Scientist: The target is a DUF4232 domain-containing protein from Streptomyces. What is the binding site like?

Colleague: It spans several strands and the neighbouring loops, mixing nonpolar patches with charged residues. All the structures and outcomes we discuss are computed from modelled interfaces, not measured.

Scientist: The target sequence is: MRVTRKAAALGAATALLAGGMLAGTPAVAAPAAACTGDQLSDTGAERTDSTHVRFTVVVNSGPACELRGFPTVALAGQGSPDRNKPLRVVPRGEARPVLLSVGGTASTVLTFTPVLGEADGYCASGADPTVAPSLVVGVARTGFQVAPSDGGQFALCGDTVRATAFRSP

The starting design, a 76-residue minibinder, is: GKHMTKKELREYFRKNKEDYKKEFKELLKKHNLDDMPEEEKDFLFDIFFSLYIEESLKYGKILDVEENFKEFMKRQ

Here is the predicted structure of the unmutated complex.
């Protein structure tokens, strides 16, 4: 009995077809699934100056995922996030997909019309300022309720916020 | 120029808000920063004008618009 007959016929054809096809299509071309809310945790809302807040999420679990788009933003109290006041979002710039793996972060930069004055807050418009202990930031079809990372409350004028899309560092 | 009270400055800015908005948009165009939707320009003006008023009140006089515009746009 000759063992060499089976190895010669199968090895040549199988190796050429399998090797060529597997090497040619990198996974880089296939889009990752969208991030889900269950994959994300917020890391806080940082007031970077008198008009800007950076809101950051981190991927805490699951496969690599894409995050894309602008946040929704609402003012909220200390209680349930479902009791909130939506703000009108003015997009800044373009939304591009961000590919995130576990430990990856993405941020949106929120810009508010500032409350003026040192002790007695006022708005340039003449309307009353709004003070809120928290925001509810919507991303991946999920609301994240956050207070300012430096303590205190958010303060703003009007009913509008400017927001970047979510972007990685 | 003559210093003004905070009350006088607030009234002045309130009365002249639309003129300042027009000037702000002209400055956006002058500096090639006007490639954005009108809603975004309007919102940027509201923020700019708020900060400009606060700074003017701090110094007790009407400050230079273009110099404050340049500082504002650096931070955007």
């Amino acid at each position: 009995m000759r063992v060499t007959r089976k190895a010669a016929a199968l090895g040549a054809a199988t190796a050429l077809l399998a090797g060529g096809m597997l090497a040619g299509t990198p996974a880089v071309a296939a889009p990752a699934a969208a991030c889900t809310g269950d994959q994300l945790s917020d890391t806080g809302a940082e007031r970077t100056d008198s008009t800007h807040v950076r809101f950051t999420v981190v991927v805490n679990s699951g496969p690599a995922c894409e995050l894309r788009g602008f946040p929704t933003v609402a003012l909220a109290g200390q209680g349930s996030p479902d009791r909130n006041k939506p703000l009108r979002v003015v997009p800044r710039g373009e939304a591009r997909p961000v590919l995130l793996s576990v430990g990856g972060t993405a941020s949106t930069v929120l810009t508010f019309t500032p409350v003026l004055g040192e002790a007695d807050g006022y708005c340039a418009s003449g309307a009353d300022p709004t003070v809120a202990p928290s925001l509810v930031v919507g991303v991946a079809r999920t609301g994240f309720q956050v207070a300012p990372s430096d303590g205190g409350q958010f303060a703003l004028c009007g009913d509008t916020v400017r927001a970047t899309a979510f972007r990685s560092p | 120029g003559k210093h003004m009270t905070k009350k006088e400055l607030r009234e002045y800015f309130r009365k002249n808000k639309e003129d300042y908005k027009k000037e702000f948009k002209e400055l956006l165009k002058k500096h090639n920063l006007d490639d954005m939707p009108e809603e975004e320009k309007d919102f940027l003006f509201d923020i700019f004008f708020s900060l400009y008023i606060e700074e003017s009140l701090k110094y007790g006089k009407i400050l230079d618009v273009e110099e404050n515009f340049k500082e504002f746009m650096k931070r955007q």

The binder's helix 2 runs across the site. There, E40 rests against target V90 and R162 and forms a salt bridge with the arginine. Is E40R predicted to improve binding?

Colleague: No, it makes predicted binding far worse, and the design has no reliable docked arrangement. Replacing an attraction with two neighbouring positive charges is the likely cause.

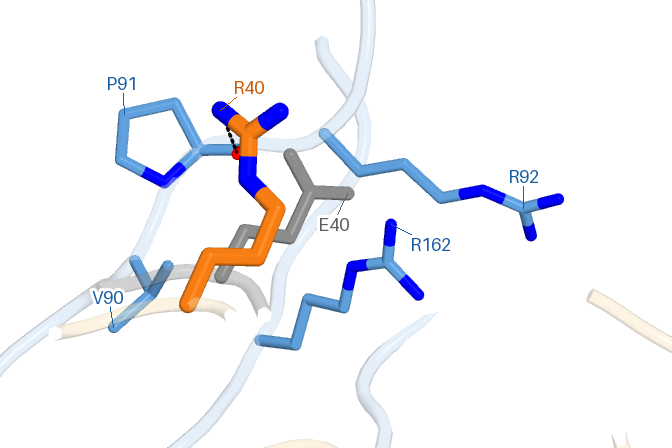
E40R near target V90, P91, R92 and R162, with the old side chain gray, the new one orange and target residues blue. Each close-up shows one of several predicted models, with close polar atoms joined by dashes; the text goes by what most predictions agree on, which may be fewer bonds.

Scientist: E54, in helix 2, lies against target L116 and hydrogen-bonds to the backbone of G117. R75, in helix 3, grazes target H52. Predict the consequence of E54N with R75S.

Colleague: Probably weaker engagement. N54 keeps the leucine contact but lacks the hydrogen bond, perhaps because it is shorter, and S75 still grazes H52. Binder I53 settles against target L116, while binder I47 leaves target F112. Neither mutation can be blamed individually.

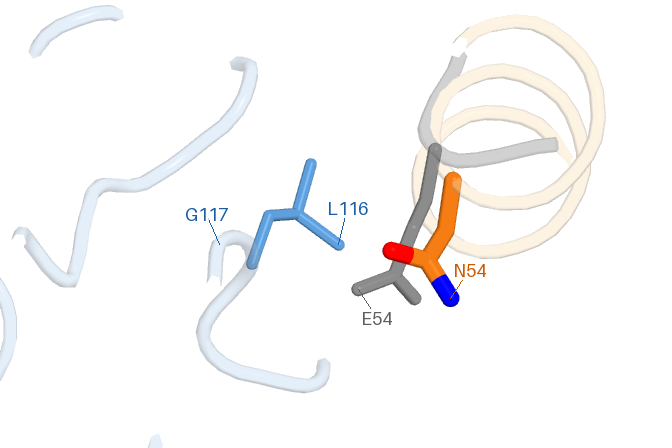
E54N beside target L116 and G117.

Scientist: R10, in helix 1, leans on target Y122. How does R10I look?

Colleague: Promising: predicted binding improves, and this becomes the running best. I10 keeps the tyrosine contact, and binder R14 gains hydrogen bonds to the backbone of target C123 and A124. A compact nonpolar side chain may sit better on the ring and help position helix 1.

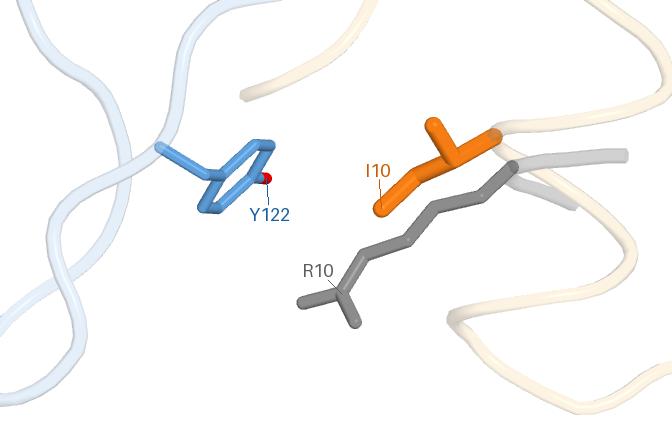
R10I beside target Y122.

Scientist: I53, in helix 2, only brushes target L116 and A124. Does I53V improve binding?

Colleague: No, predicted binding is much worse. V53 actually sits against target L116, so the contacts don't explain the drop.

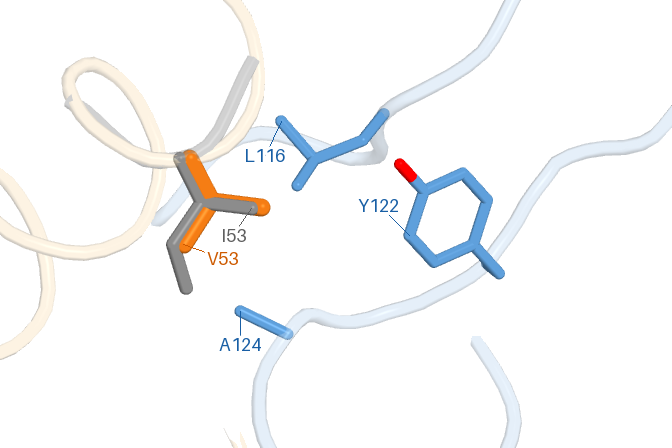
I53V with target L116, Y122 and A124.

Scientist: L44, also in helix 2, rests on target R162. What would you predict for L44P?

Colleague: Probably far weaker engagement. P44 hardly reaches the arginine, binder E39 and E40 both come away from target V90, and E40 stops packing against R162. Proline has no backbone amide hydrogen to donate, so it likely distorts the main binding helix.

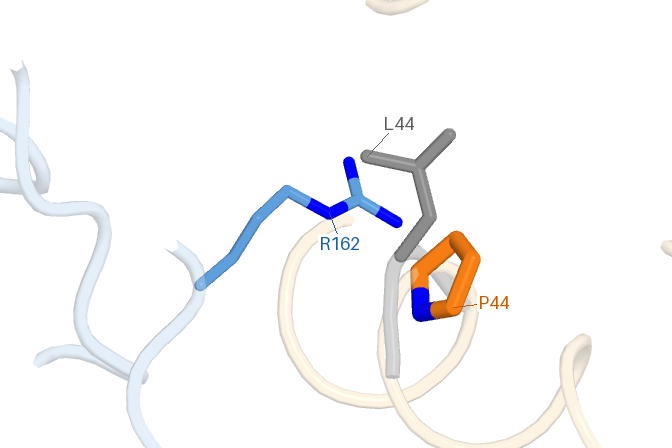
L44P next to target R162.

Scientist: In the running best, R14 of helix 1 hydrogen-bonds to the backbone of target C123 and A124. How does R14T look?

Colleague: Poor; modelled binding deteriorates. T14 makes no lasting contact with the target. Threonine can donate a hydrogen bond, but it is presumably too short to reach that loop.

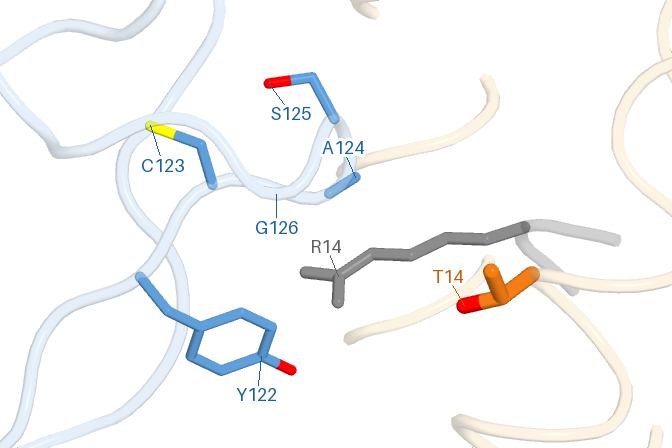
R14T facing the target loop from Y122 to G126.

Scientist: E54 still lies against target L116 in this design. Does E54L improve binding?

Colleague: No, predicted binding falls sharply. L54 keeps that contact, but binder R14 loses its bond to target A124, and binder E40 stops packing on target R162. Such distant losses suggest a shift in how the binder sits. A nonpolar neighbour for L116 isn't automatically a gain.

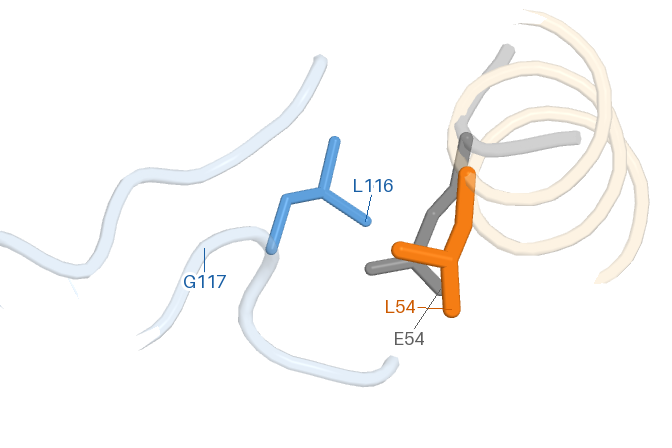
E54L beside target L116 and G117.

Scientist: Back at R14, with its two bonds to the target backbone, predict the consequence of R14M.

Colleague: Probably weaker engagement. M14 reaches target A124 and rests against it, but cannot donate hydrogen bonds. Length alone apparently doesn't replace arginine's polar tip.

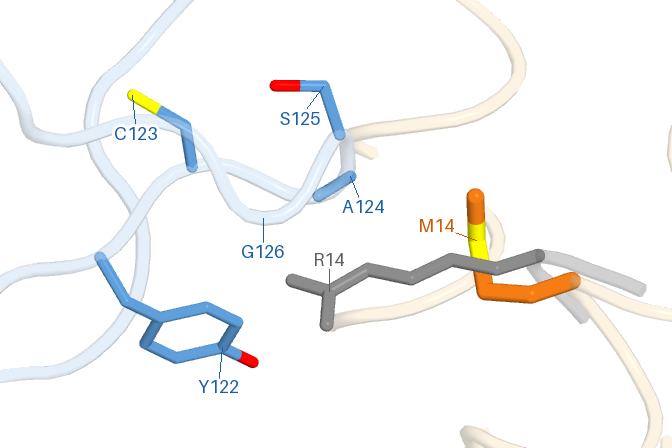
R14M facing target residues Y122 to G126.

Scientist: The binder's S50, in helix 2, nestles against target P114 and L116. How does S50D look?

Colleague: Very poor; predicted binding deteriorates greatly, with no dependable bound arrangement. Burying a carboxylate against proline and leucine would strip away its water without offering a partner, which is the likely problem.

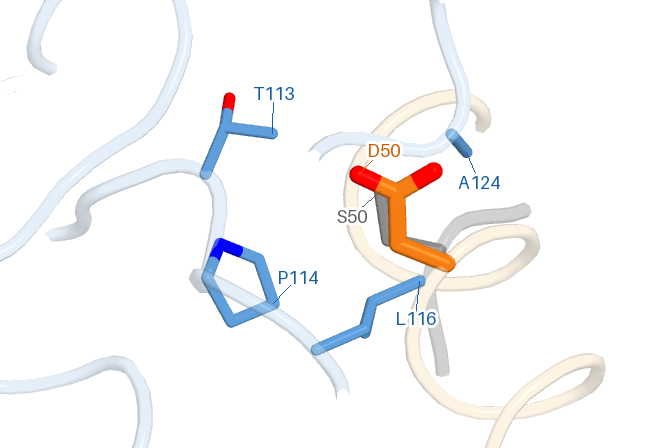
Binder S50D among target T113, P114, L116 and A124.

Scientist: Does R14Y, in place of the arginine bonded to target C123 and A124, improve binding?

Colleague: No, it is predicted to be far worse. Y14 only skims A124, and binder I10 loses target Y122. The rigid ring probably cannot reproduce the bonds and may displace helix 1 too.

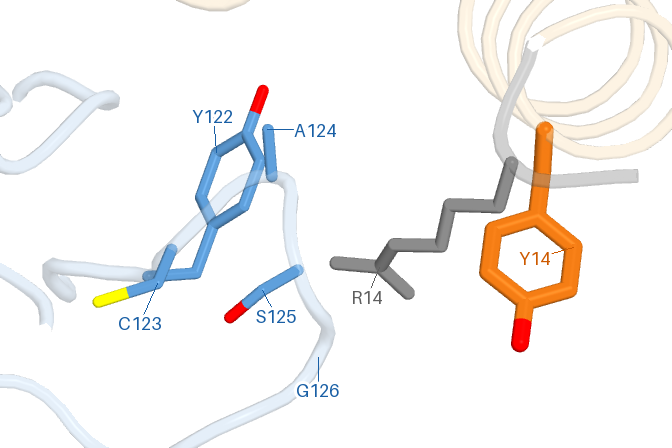
R14Y facing the target's Y122 to G126 loop.

Scientist: K17, further along helix 1, has no consistent target contact. What do you predict for K17F?

Colleague: Probably stronger engagement, making this the running best, with R10I retained. F17 lies against target A124 and S125. Binder F49 also meets A124, and binder D46 and I47 reach target T113. R14 gives up both backbone bonds, and E40 no longer packs on target R162. The broader packing seems to outweigh those losses, with the ring covering small loop residues that lysine left free.

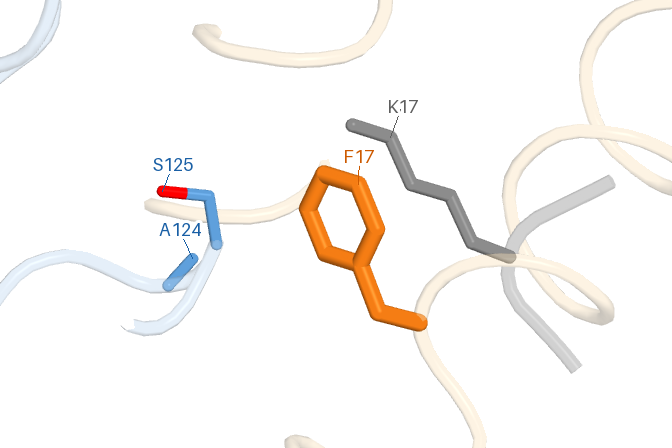
K17F beside target A124 and S125.

Scientist: L51, in helix 2, now just grazes the target's S50 and T51. How does L51M look?

Colleague: Unremarkable, with predicted binding about unchanged, so it isn't kept. M51 has no persistent target contact. Binder R14 picks up target G126, while binder E39 loses its salt bridge to target R88. The leucine was probably contributing little here.

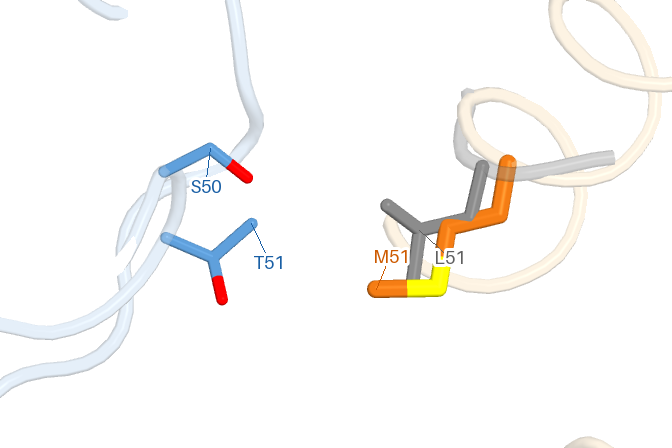
L51M near the target's S50 and T51.

Scientist: I10 rests on target Y122, and F17 on target A124 and S125. Does I10R with F17P improve binding?

Colleague: No, predicted binding is far worse. R10 still meets the tyrosine, but P17 has no stable contact, and the links from binder D46, I47 and F49 to target T113 and A124 disappear. Binder E40 and L44 regain target R162, and I47 regains target T51, without compensating. Both earlier gains are removed, and proline may disturb helix 1, though the shares can't be separated.

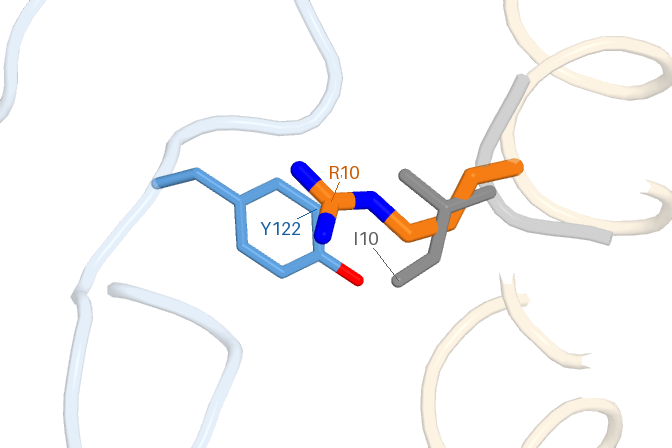
I10R beside target Y122.

Scientist: In helix 2, L44 now only brushes target R162, and L57 brushes target Y122. Predict the consequence of L44V with L57F.

Colleague: Probably weaker engagement. V44 remains marginal, while F57 gains a fuller contact with the tyrosine, so the contacts don't account for the decline. Valine's lower helix propensity or the ring's bulk could contribute.

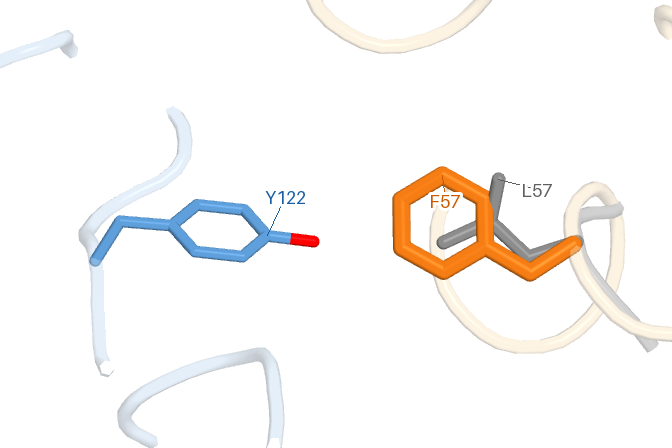
L57F beside target Y122.

Scientist: I47, in helix 2, sits on target T111 and T113, and E54 on target L116. How does I47V with E54M look?

Colleague: Promising: predicted binding improves, and both join the running best. V47 keeps both threonines and adds target T51, while M54 stays on L116. Binder E40 recovers its salt bridge with target R162, and binder F43 gains target F112. Valine may let the helix settle closer, and flexible methionine may fit where leucine fared badly, but neither mutation is tested alone.

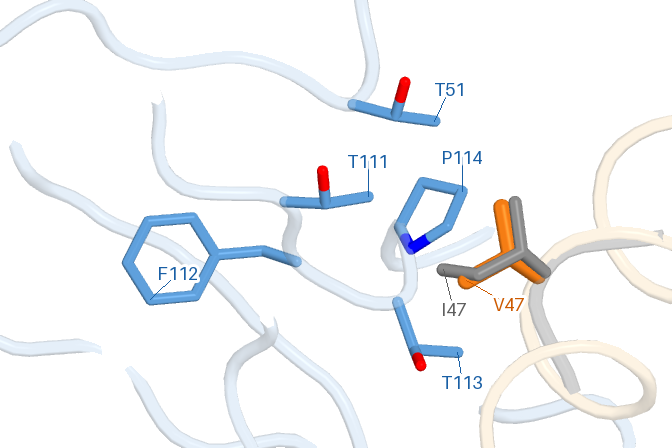
I47V among target T51, T111, F112, T113 and P114.

Scientist: F17 covers target A124 and S125, and binder S50 touches target P114. Does F17K with S50V improve binding?

Colleague: No, predicted binding is much worse. K17 makes no sustained contact, while V50 touches target P114 and L116. Binder E40 gains packing on target R162, but binder I10, E39 and D46 lose packing on target Y122, R88 and T113, respectively. Losing the phenylalanine plausibly hurts, given its earlier benefit, and valine's own effect is unresolved.

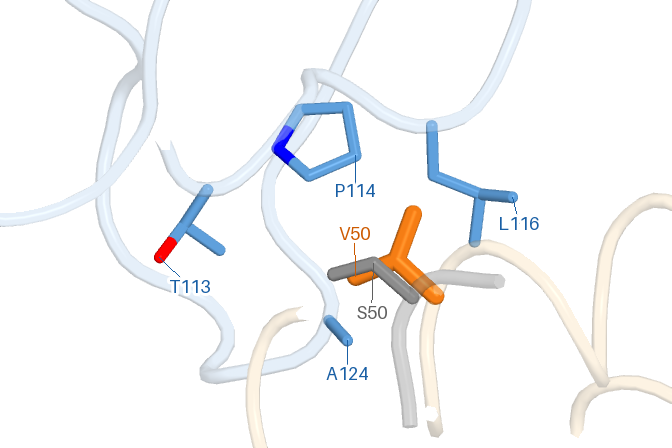
Binder S50V among target T113, P114, L116 and A124.

Scientist: Which design comes out best overall?

Colleague: The one carrying R10I, K17F, I47V and E54M. It is predicted to bind far better than the start, with a confidently modelled interface. Its sequence is: GKHMTKKELIEYFRKNFEDYKKEFKELLKKHNLDDMPEEEKDFLFDVFFSLYIMESLKYGKILDVEENFKEFMKRQ

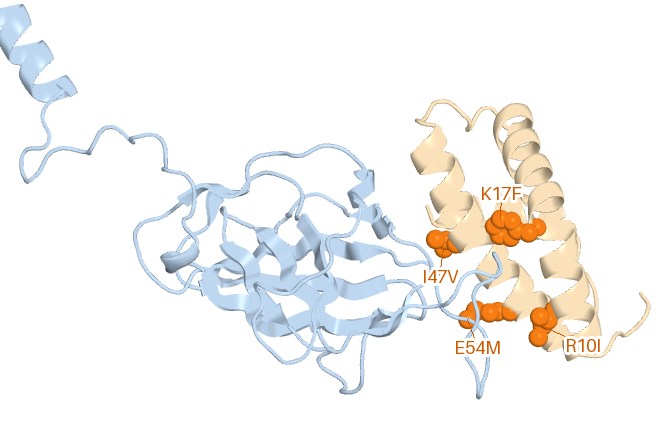
The final complex, with the target pale blue, the binder pale orange and side chains that differ from the start as orange spheres.

Scientist: So what does this target want from a binder?

Colleague: The predictions favor an unbroken helix across the site. Its aromatic F43, never varied, lies on target T111, F112 and T160 to R162. Acidic E39 and E40 pair with target R88 and R162. Compact V47 fits among the target's threonines, small uncharged S50 against target P114, and I53 and M54 against target L116, though V47 and M54 are supported only as a pair.

On helix 1, they favor nonpolar I10 against target Y122 and aromatic F17 over target A124 and S125. Arginine is the best residue tried at binder position 14, although its backbone bonds vanish once F17 arrives. At the edges, binder K6 and R75 form modelled salt bridges with target E118 and D49, and binder Q76 hydrogen-bonds to target R92 and R162.

In the binder, the predictions argue against positive charge at 40, negative charge at 50, proline within the contacting helices, valine at 53, leucine at 54 and tyrosine at 14.